Design review of a minibinder against a Novosphingobium MarR-type protein

The starting design is a 71-residue helical minibinder that rests its first helix between two parts of its target, an HTH MarR-type domain-containing protein from Novosphingobium. Every structure and binding effect described here is a computational prediction, not a measurement.

Target sequence: MTSEARRLDQAAEAEALGRSLLDLAARIRNDTSRREPAPSPTERPAKPAVADPTTLARTVASLQGLRQRRLRHFGLALAGEAAWDLLLSLYEARLARRELSFYQLCATGGAYPATIRRWLAVLAGLGLIEVEGEGGDPVAERPRLTRKGEIAMTECLSGLSLPA

Starting binder sequence: SEQIFGYNFAEFLMLIKDFSEDQKAEAVREVRDLLRKVSPENQKLFVRLSLELSKYFPSALLFEPVVREFQ

Modelled complex:
Amino acid sequence: MTSEARRLDQAAEAEALGRSLLDLAARIRNDTSRREPAPSPTERPAKPAVADPTTLARTVASLQGLRQRRLRHFGLALAGEAAWDLLLSLYEARLARRELSFYQLCATGGAYPATIRRWLAVLAGLGLIEVEGEGGDPVAERPRLTRKGEIAMTECLSGLSLPA
Amino acid sequence: SEQIFGYNFAEFLMLIKDFSEDQKAEAVREVRDLLRKVSPENQKLFVRLSLELSKYFPSALLFEPVVREFQ
Repeated sequence: MTSEARRLDQAAEAEALGRSLLDLAARIRNDTSRREPAPSPTERPAKPAVADPTTLARTVASLQGLRQRRLRHFGLALAGEAAWDLLLSLYEARLARRELSFYQLCATGGAYPATIRRWLAVLAGLGLIEVEGEGGDPVAERPRLTRKGEIAMTECLSGLSLPA
Repeated sequence: SEQIFGYNFAEFLMLIKDFSEDQKAEAVREVRDLLRKVSPENQKLFVRLSLELSKYFPSALLFEPVVREFQ
């Protein structure tokens, strides 16, 4: 067997292993879902108090304004929640002077890796992010906002008015 | 490829987050059995990615005994 044929066999095996992991998770969930336990009661916090209608109206107006600023700075192509969640995560990390790995973005955003990869590619194509690290190795990748991306997020979020 | 496996492994870790203790024990047994059937190269791949993903996915720590067996 040639060295290249051996590599192709190992790559196919790795892909099959990944699918087997997904399949076993589904099977285990299905086997026990037939005995679904009753939901537990939730505890209620002692606070917070309900905000008054005038404060709630201002909060709604602020959120609507933020949505309009998102459209102005990023357009309809980035209007979805997954893209916005990525931008928020990257901006928070920039403000904290922290790096984020690809898998850390997956874990915090709650979206599957293929979805995160697609949106990172879109953001990179728009010049809003750059990816530092070894190409093709998600473990080494460190996505970050470019200067353009940081400025856009700063201007977008600076228009947000929160009630006192 | 290694990237595709990594994506599926991370998805797997997200899917099992809410497993009961019995489901977790079954997952450990099933994963151990799967790894016994694959090449040493892919056993090492699993070990490497399991250790890395445990930094971000607490459910990866469930497989520490499996990692120890194949490392």

One side of the binder's first helix, including Phe5, Phe12 and Leu15, lies along a long target helix bearing Leu17, Leu21 and Ala25. The other side faces the target's Tyr103, Tyr112 and Arg117. The binder's second helix follows the long helix, while its third reaches from target Gln10 and Glu13 to Tyr103. Each variant adds binder mutations to the reference, meaning the best design so far.

Variant 1. Ile4Glu+Phe19Trp changes an isoleucine beside target Glu15 and a loop phenylalanine resting on target Ala25, Ile28 and Arg29. Carrying these mutations, the binder is predicted to attach about as firmly as before, and the starting design remains the reference. Glu4 keeps its neighbor despite their matching charges, while Trp19 holds Ala25 and Ile28 but loses Arg29. The larger ring finds no new partner, which may be why it brings no evident gain.

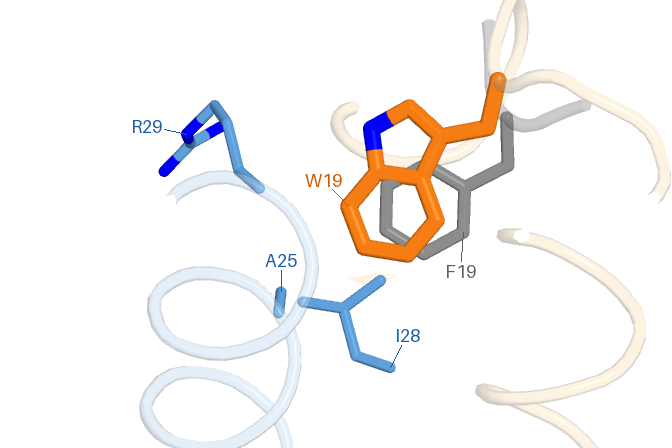
Phe19Trp beside target Ala25, Ile28 and Arg29, with the old side chain gray, the new one orange and target residues blue. Dashes in these pictures mark polar contacts in a single prediction; some don't hold up in repeat predictions, and the text doesn't count them.

Variant 2. Leu45Ile+Tyr56Gln alters the third helix, where Leu45 grazes target Ala14 and Tyr56 hydrogen-bonds to target Ser101 while lying against Tyr103 and Gln104. The computed result is a neutral change, and neither mutation is kept. Ile45 has no lasting contact and Gln56 only brushes Gln104. The binder's Phe57 now meets Gln104, perhaps making up some of the loss.

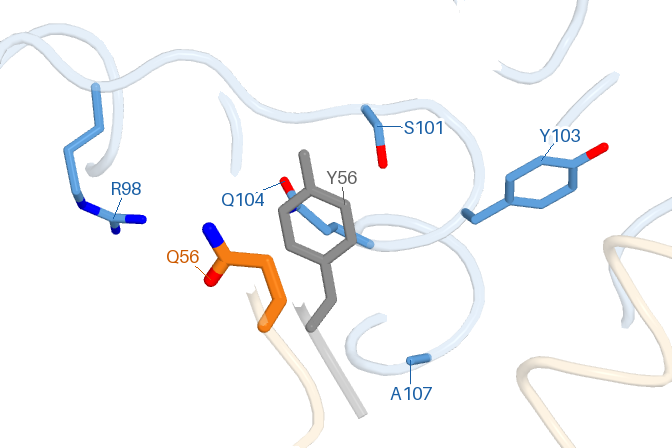
Tyr56Gln near target Ser101, Tyr103 and Gln104.

Variant 3. Glu11Gln+Gln23Glu removes a charge next to target Leu22 and Tyr112 and adds one next to target Ile28. Variant and reference are predicted to bind about the same, so the reference stands. Gln11 keeps both neighbors, and Glu23 stays on Ile28 while adding a hydrogen bond to target Thr32. Both swaps preserve side-chain shape, which may matter more than charge at these sites.

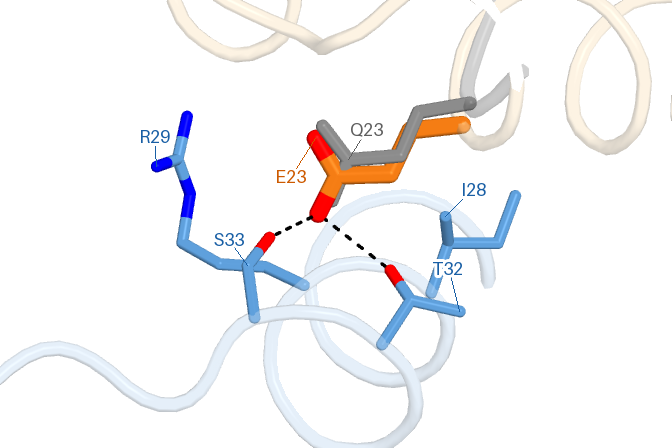
Gln23Glu near target Ile28 and Thr32.

Variant 4. Phe5Val+Glu52Tyr replaces a ring spanning target Ala14, Leu17, Gly18 and Leu21, and a glutamate against target Val139. In the model, the pair leaves the binder no more or less sticky, and it is set aside. Val5 reaches only Ala14, whereas Tyr52 adds contact with target Tyr103 and a hydrogen bond to the Val139 backbone. A loss at one site may be offset at the other, or neither may matter much.

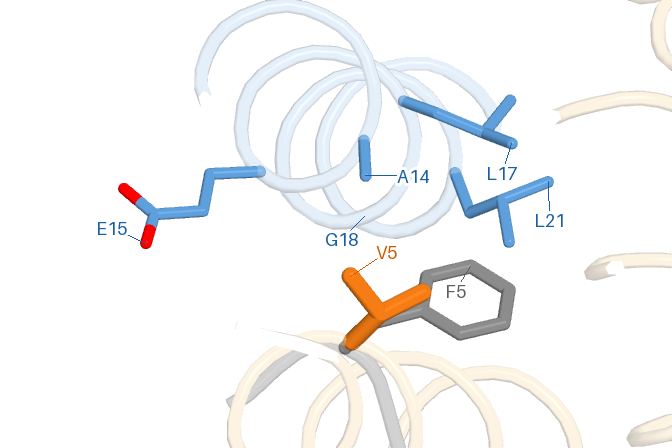
Phe5Val against target Ala14, Leu17, Gly18 and Leu21.

Variant 5. Glu21Asp+Glu52Ile shortens a second-helix residue with no regular target partner and again changes the one beside target Val139. This variant is predicted to engage the target about as strongly as the reference, which is retained. Asp21 remains out of contact and Ile52 still meets Val139. A hydrophobic side chain suits valine in principle, but position 52 seems fairly indifferent to chemistry.

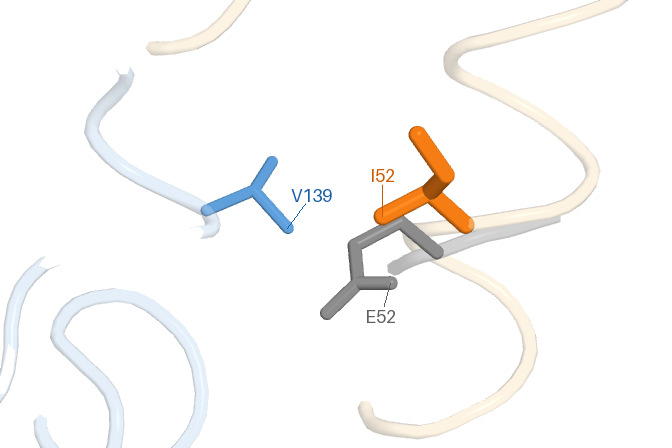
Glu52Ile beside target Val139.

Variant 6. Tyr7Asp+Phe9His replaces two rings on the first helix. Tyr7 lies against target Phe102, Pro113, Arg117 and Pro138 and hydrogen-bonds to Arg117, while Phe9 touches target Leu21. With these mutations, predicted affinity rises, and the variant becomes the reference. Asp7 gives up Phe102 and Pro138 but forms a salt bridge with Arg117, plus backbone and side-chain hydrogen bonds with target Tyr103. His9 still touches Leu21. A short carboxylate meeting both a positive charge and a hydrogen-bond donor is a plausible source of the gain, although the two mutations are not separated.

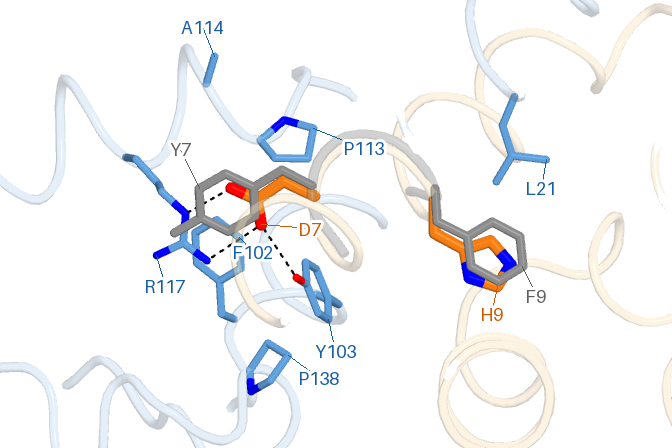
Tyr7Asp+Phe9His near target Leu21, Tyr103, Pro113 and Arg117.

Variant 7. Met14Tyr+Glu30Gln changes a methionine on the target's Gly110, Ala111 and Tyr112 loop, and a glutamate that touches target Leu24 and forms a salt bridge with target Arg27. The binder is now expected to attach less firmly, so the pair is dropped. Tyr14 loses Ala111, Gln30 trades the salt bridge for a hydrogen bond, and the binder's Leu15 comes away from target Ala25 and Tyr112. A rigid ring may fit the loop less well than flexible methionine, and the lost charge pairing may also count.

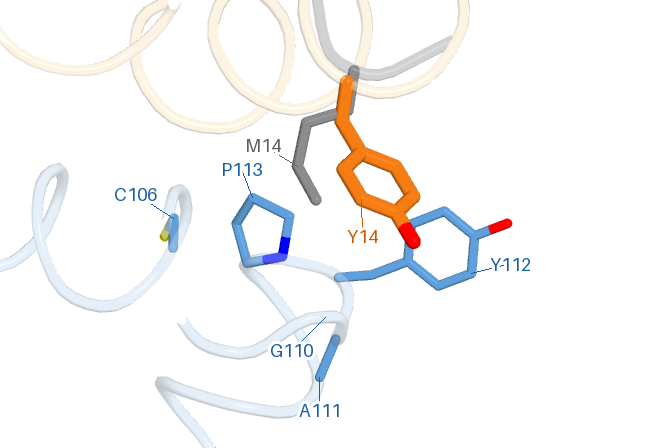
Met14Tyr at target Gly110, Ala111 and Tyr112.

Variant 8. Asp22Glu+Asn42Phe alters an aspartate without steady contact and an asparagine that touches target Ala14 and hydrogen-bonds to Glu13 and the Gln10 backbone. The prediction amounts to a neutral change, leaving the reference in place. Glu22 just reaches target Arg34. Phe42 covers the same neighbors as the asparagine without its hydrogen bonds, so added nonpolar contact may roughly replace them.

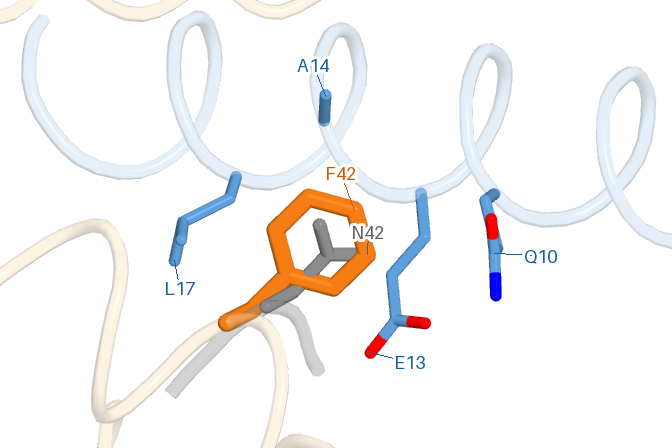
Asn42Phe beside target Gln10, Glu13 and Ala14.

Variant 9. Gln3Glu+Glu26Arg changes a glutamine that lies against target Arg117 and hydrogen-bonds to Glu141, and a glutamate that touches target Ile28 near the negative Asp31. Against the reference, the variant is predicted to bind more weakly and is not kept. Glu3 forms a salt bridge with Arg117 but sits close to Glu141. Arg26 likewise pairs with Asp31 but approaches target Arg27. Each new attraction comes with a repulsion, which may cancel its benefit on this surface of mixed charge.

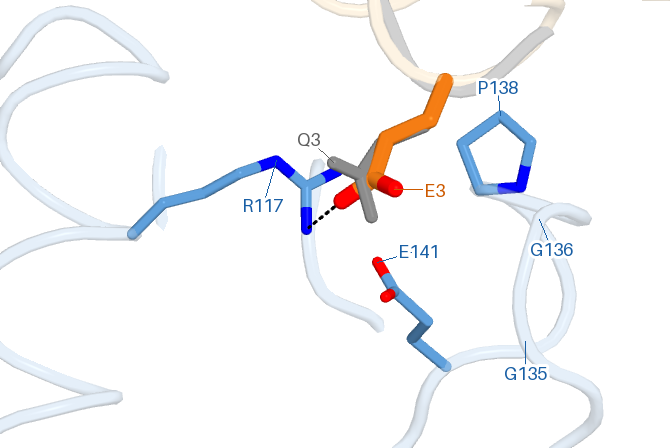
Gln3Glu near target Arg117 and Glu141.

Variant 10. Gln3Trp+Phe57Val replaces the same glutamine, beside target Arg117 and Glu141, and a loop phenylalanine on target Ala107. These mutations render the modelled binder less sticky, and the reference is unchanged. Trp3 lies against Arg117 and Pro138 without bonding to Glu141. Val57 hardly reaches Ala107, and the neighboring binder Tyr56 loses its hold on target Ser101 and Tyr103. Loosening that corner could explain the decline, as could replacing the glutamine, which changes in both this variant and the previous one.

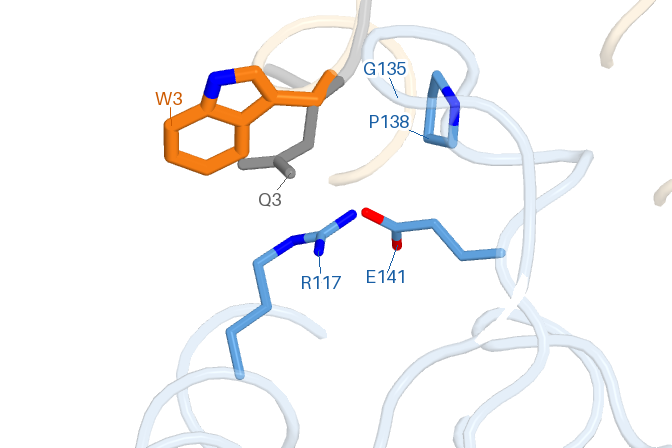
Gln3Trp near target Arg117, Pro138 and Glu141.

Variant 11. Asp7Tyr+Phe12Asp removes the aspartate bonded to target Tyr103 and Arg117, along with a ring resting on target Leu21, Leu24 and Ala25. The variant is predicted to engage the target far less strongly and is discarded. Its placement is too uncertain for new contacts to be read. Burying a carboxylate among leucines would be costly, so Asp12 is a likely culprit, but position 7 also loses its charge.

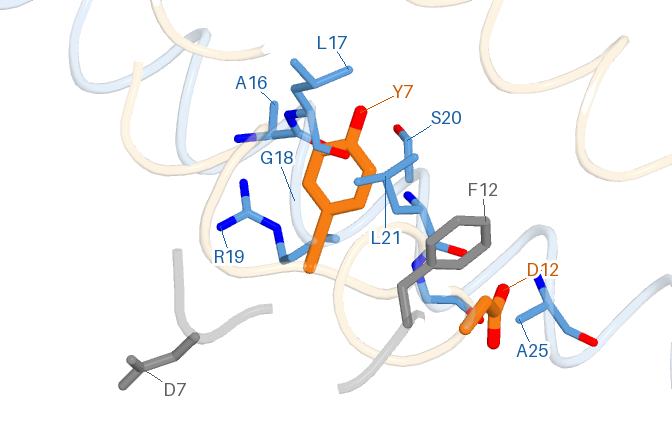
Asp7Tyr+Phe12Asp laid onto the earlier design's pose, near target Leu21, Leu22 and Ala25.

Variant 12. Gly6Ala+Val31Thr changes a glycine whose backbone hydrogen-bonds to target Tyr103, and a valine that skims target Leu21 and Leu24. Computed affinity rises, and this variant becomes the reference. Ala6 no longer shows that bond but nestles against Tyr103 and target Pro138. Thr31 settles on Leu21 as the binder's His9 leaves it. The added methyl may fill a small gap, and alanine generally steadies a helix better than glycine, though Thr31 may share the credit.

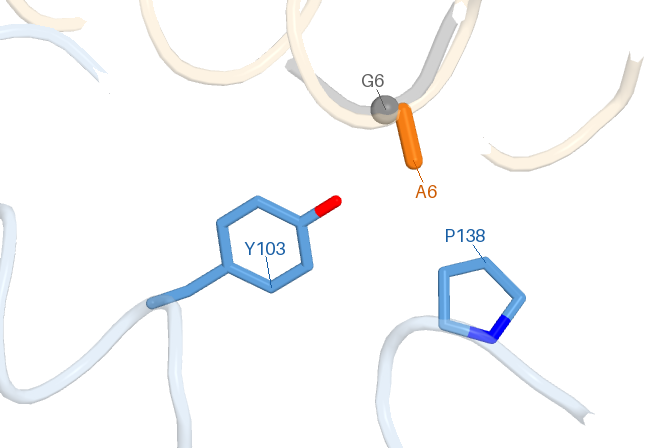
Gly6Ala beside target Tyr103 and Pro138.

Variant 13. Phe19Asp+Leu49Ser replaces the loop ring on target Ala25, Ile28 and Arg29, and a leucine in marginal contact with target Val139. The predicted result is a large setback, and neither mutation is carried forward. Asp19 only grazes Ile28, forming no salt bridge with Arg29, and Ser49 is out of contact. The binder's Glu2 and Ala6 also lose target Pro138. Since tryptophan is tolerated at 19 in variant 1, that site probably needs nonpolar bulk, although Ser49 could also weaken the binder's own fold.

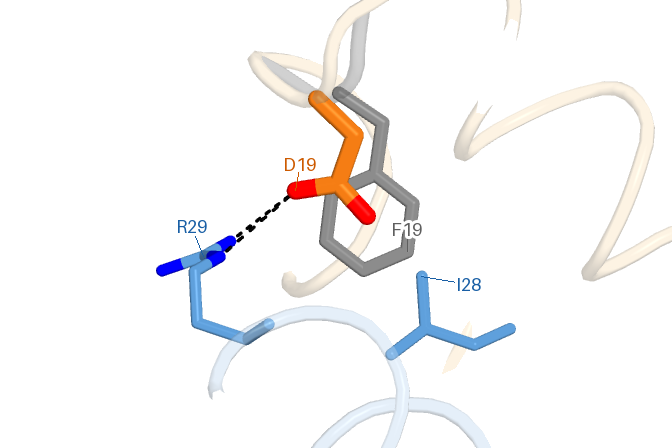
Phe19Asp near target Ile28 and Arg29, with the old binder laid onto the new pose.

Variant 14. Asp7Tyr+Glu11Gln changes the aspartate that meets target Tyr103, Pro113 and Arg117, and the glutamate against target Leu22 and Tyr112. Compared with the reference, the variant is predicted to bind far more weakly and is dropped. Gln11 keeps its contacts. Tyr7 adds target Phe102 and hydrogen-bonds to Arg117, but the salt bridge and the bonds to Tyr103 disappear, and the binder's Ala6 loses Tyr103. Glu11Gln is part of the neutral variant 3, so the loss of Asp7 is the likelier cause.

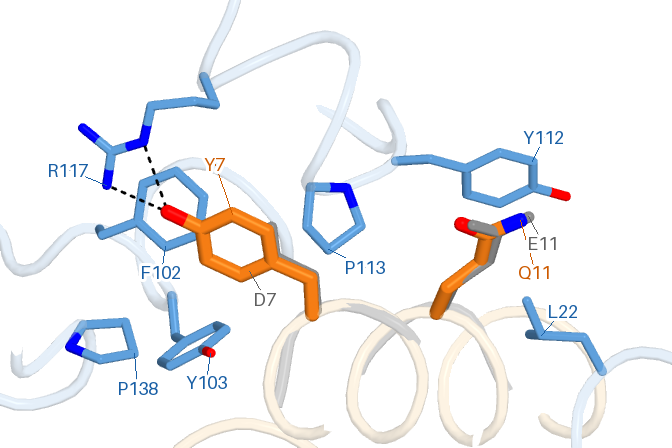
Asp7Tyr+Glu11Gln near target Leu22, Tyr103, Tyr112 and Arg117.

Variant 15. Phe5Leu+Tyr56Arg replaces the ring over target Ala14, Leu17, Gly18 and Leu21, and the tyrosine at target Ser101, Tyr103 and Gln104. The mutations make the modelled binder far less sticky, so the reference stays. The binder shifts on the target, with Leu5 retaining only Ala14 and Leu17 and Arg56 finding no stable partner. Each ring is lost without a net penalty in an earlier variant, so the contacts do not fully explain this result. Losing both together, or adding a positive charge at 56, may be the difference.

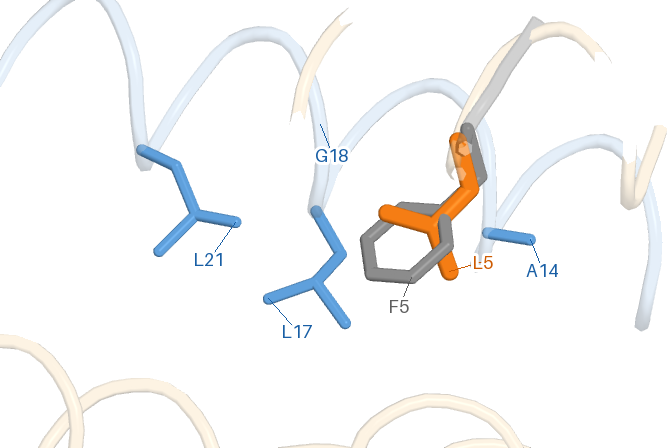
Phe5Leu near target Ala14, Leu17, Gly18 and Leu21, with the old binder laid onto the new pose.

Variant 16. Glu11Ala+Ala27Glu shortens the side chain against target Leu22 and Tyr112, and enlarges an alanine lightly touching target Leu24 and Ile28. This variant is predicted to engage the target far less strongly and is not kept. Ala11 loses Leu22, while Glu27 presses into target Leu24, Ala25 and Ile28. The binder's Phe12 loses Leu24, and its Glu30 loses the salt bridge to target Arg27. A charge wedged into this nonpolar patch probably disturbs the fit, though the shorter residue at 11 may contribute.

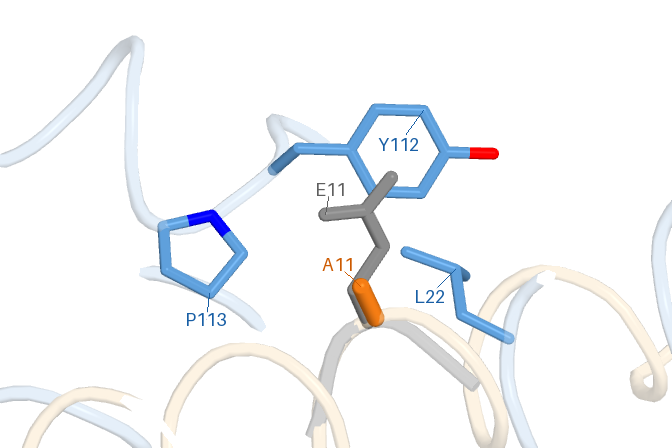
Glu11Ala beside target Leu22 and Tyr112.

The best design overall is variant 12, which carries Gly6Ala+Tyr7Asp+Phe9His+Val31Thr relative to the start. It is predicted to bind far better than the starting design, and its interface is modelled with confidence.

Final binder sequence: SEQIFADNHAEFLMLIKDFSEDQKAEAVRETRDLLRKVSPENQKLFVRLSLELSKYFPSALLFEPVVREFQ

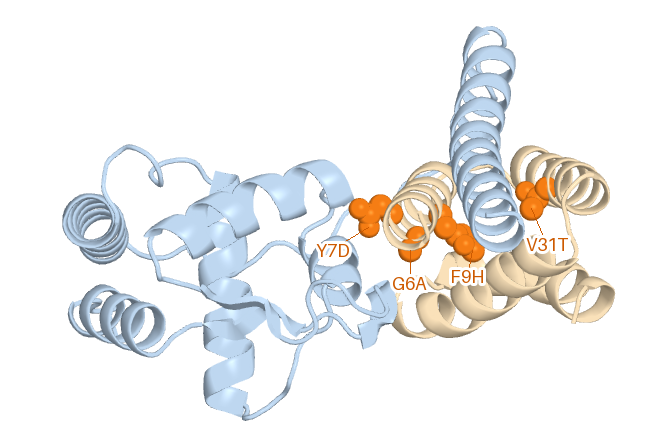
The whole final complex, with the target pale blue, the binder pale orange and the side chains that differ from the start shown as orange spheres.

The predictions favor a binder that covers the nonpolar face of the target's long helix while anchoring to Tyr103 and Arg117. Because mutations come in pairs, each single-site preference is an inference. The best-supported is a short acidic residue at binder position 7, with alanine beside it at 6 to fit against target Tyr103 and Pro138. His9 and Thr31 accompany those gains, but their own contributions are unknown.

Along target Leu17 to Ile28, the predictions favor large hydrophobic side chains at binder positions 12 and 19, a small one at 27, and glutamate at 30 to pair with target Arg27. They also support retaining the binder's Gln3, Met14 and Phe57, a glutamate-sized residue at 11, and at least one of the rings at 5 and 56. Positions 4, 23, 42 and 52 appear more permissive. They argue against acids at 12, 19 or 27, a return to tyrosine at 7, and new salt bridges that also bring like charges together.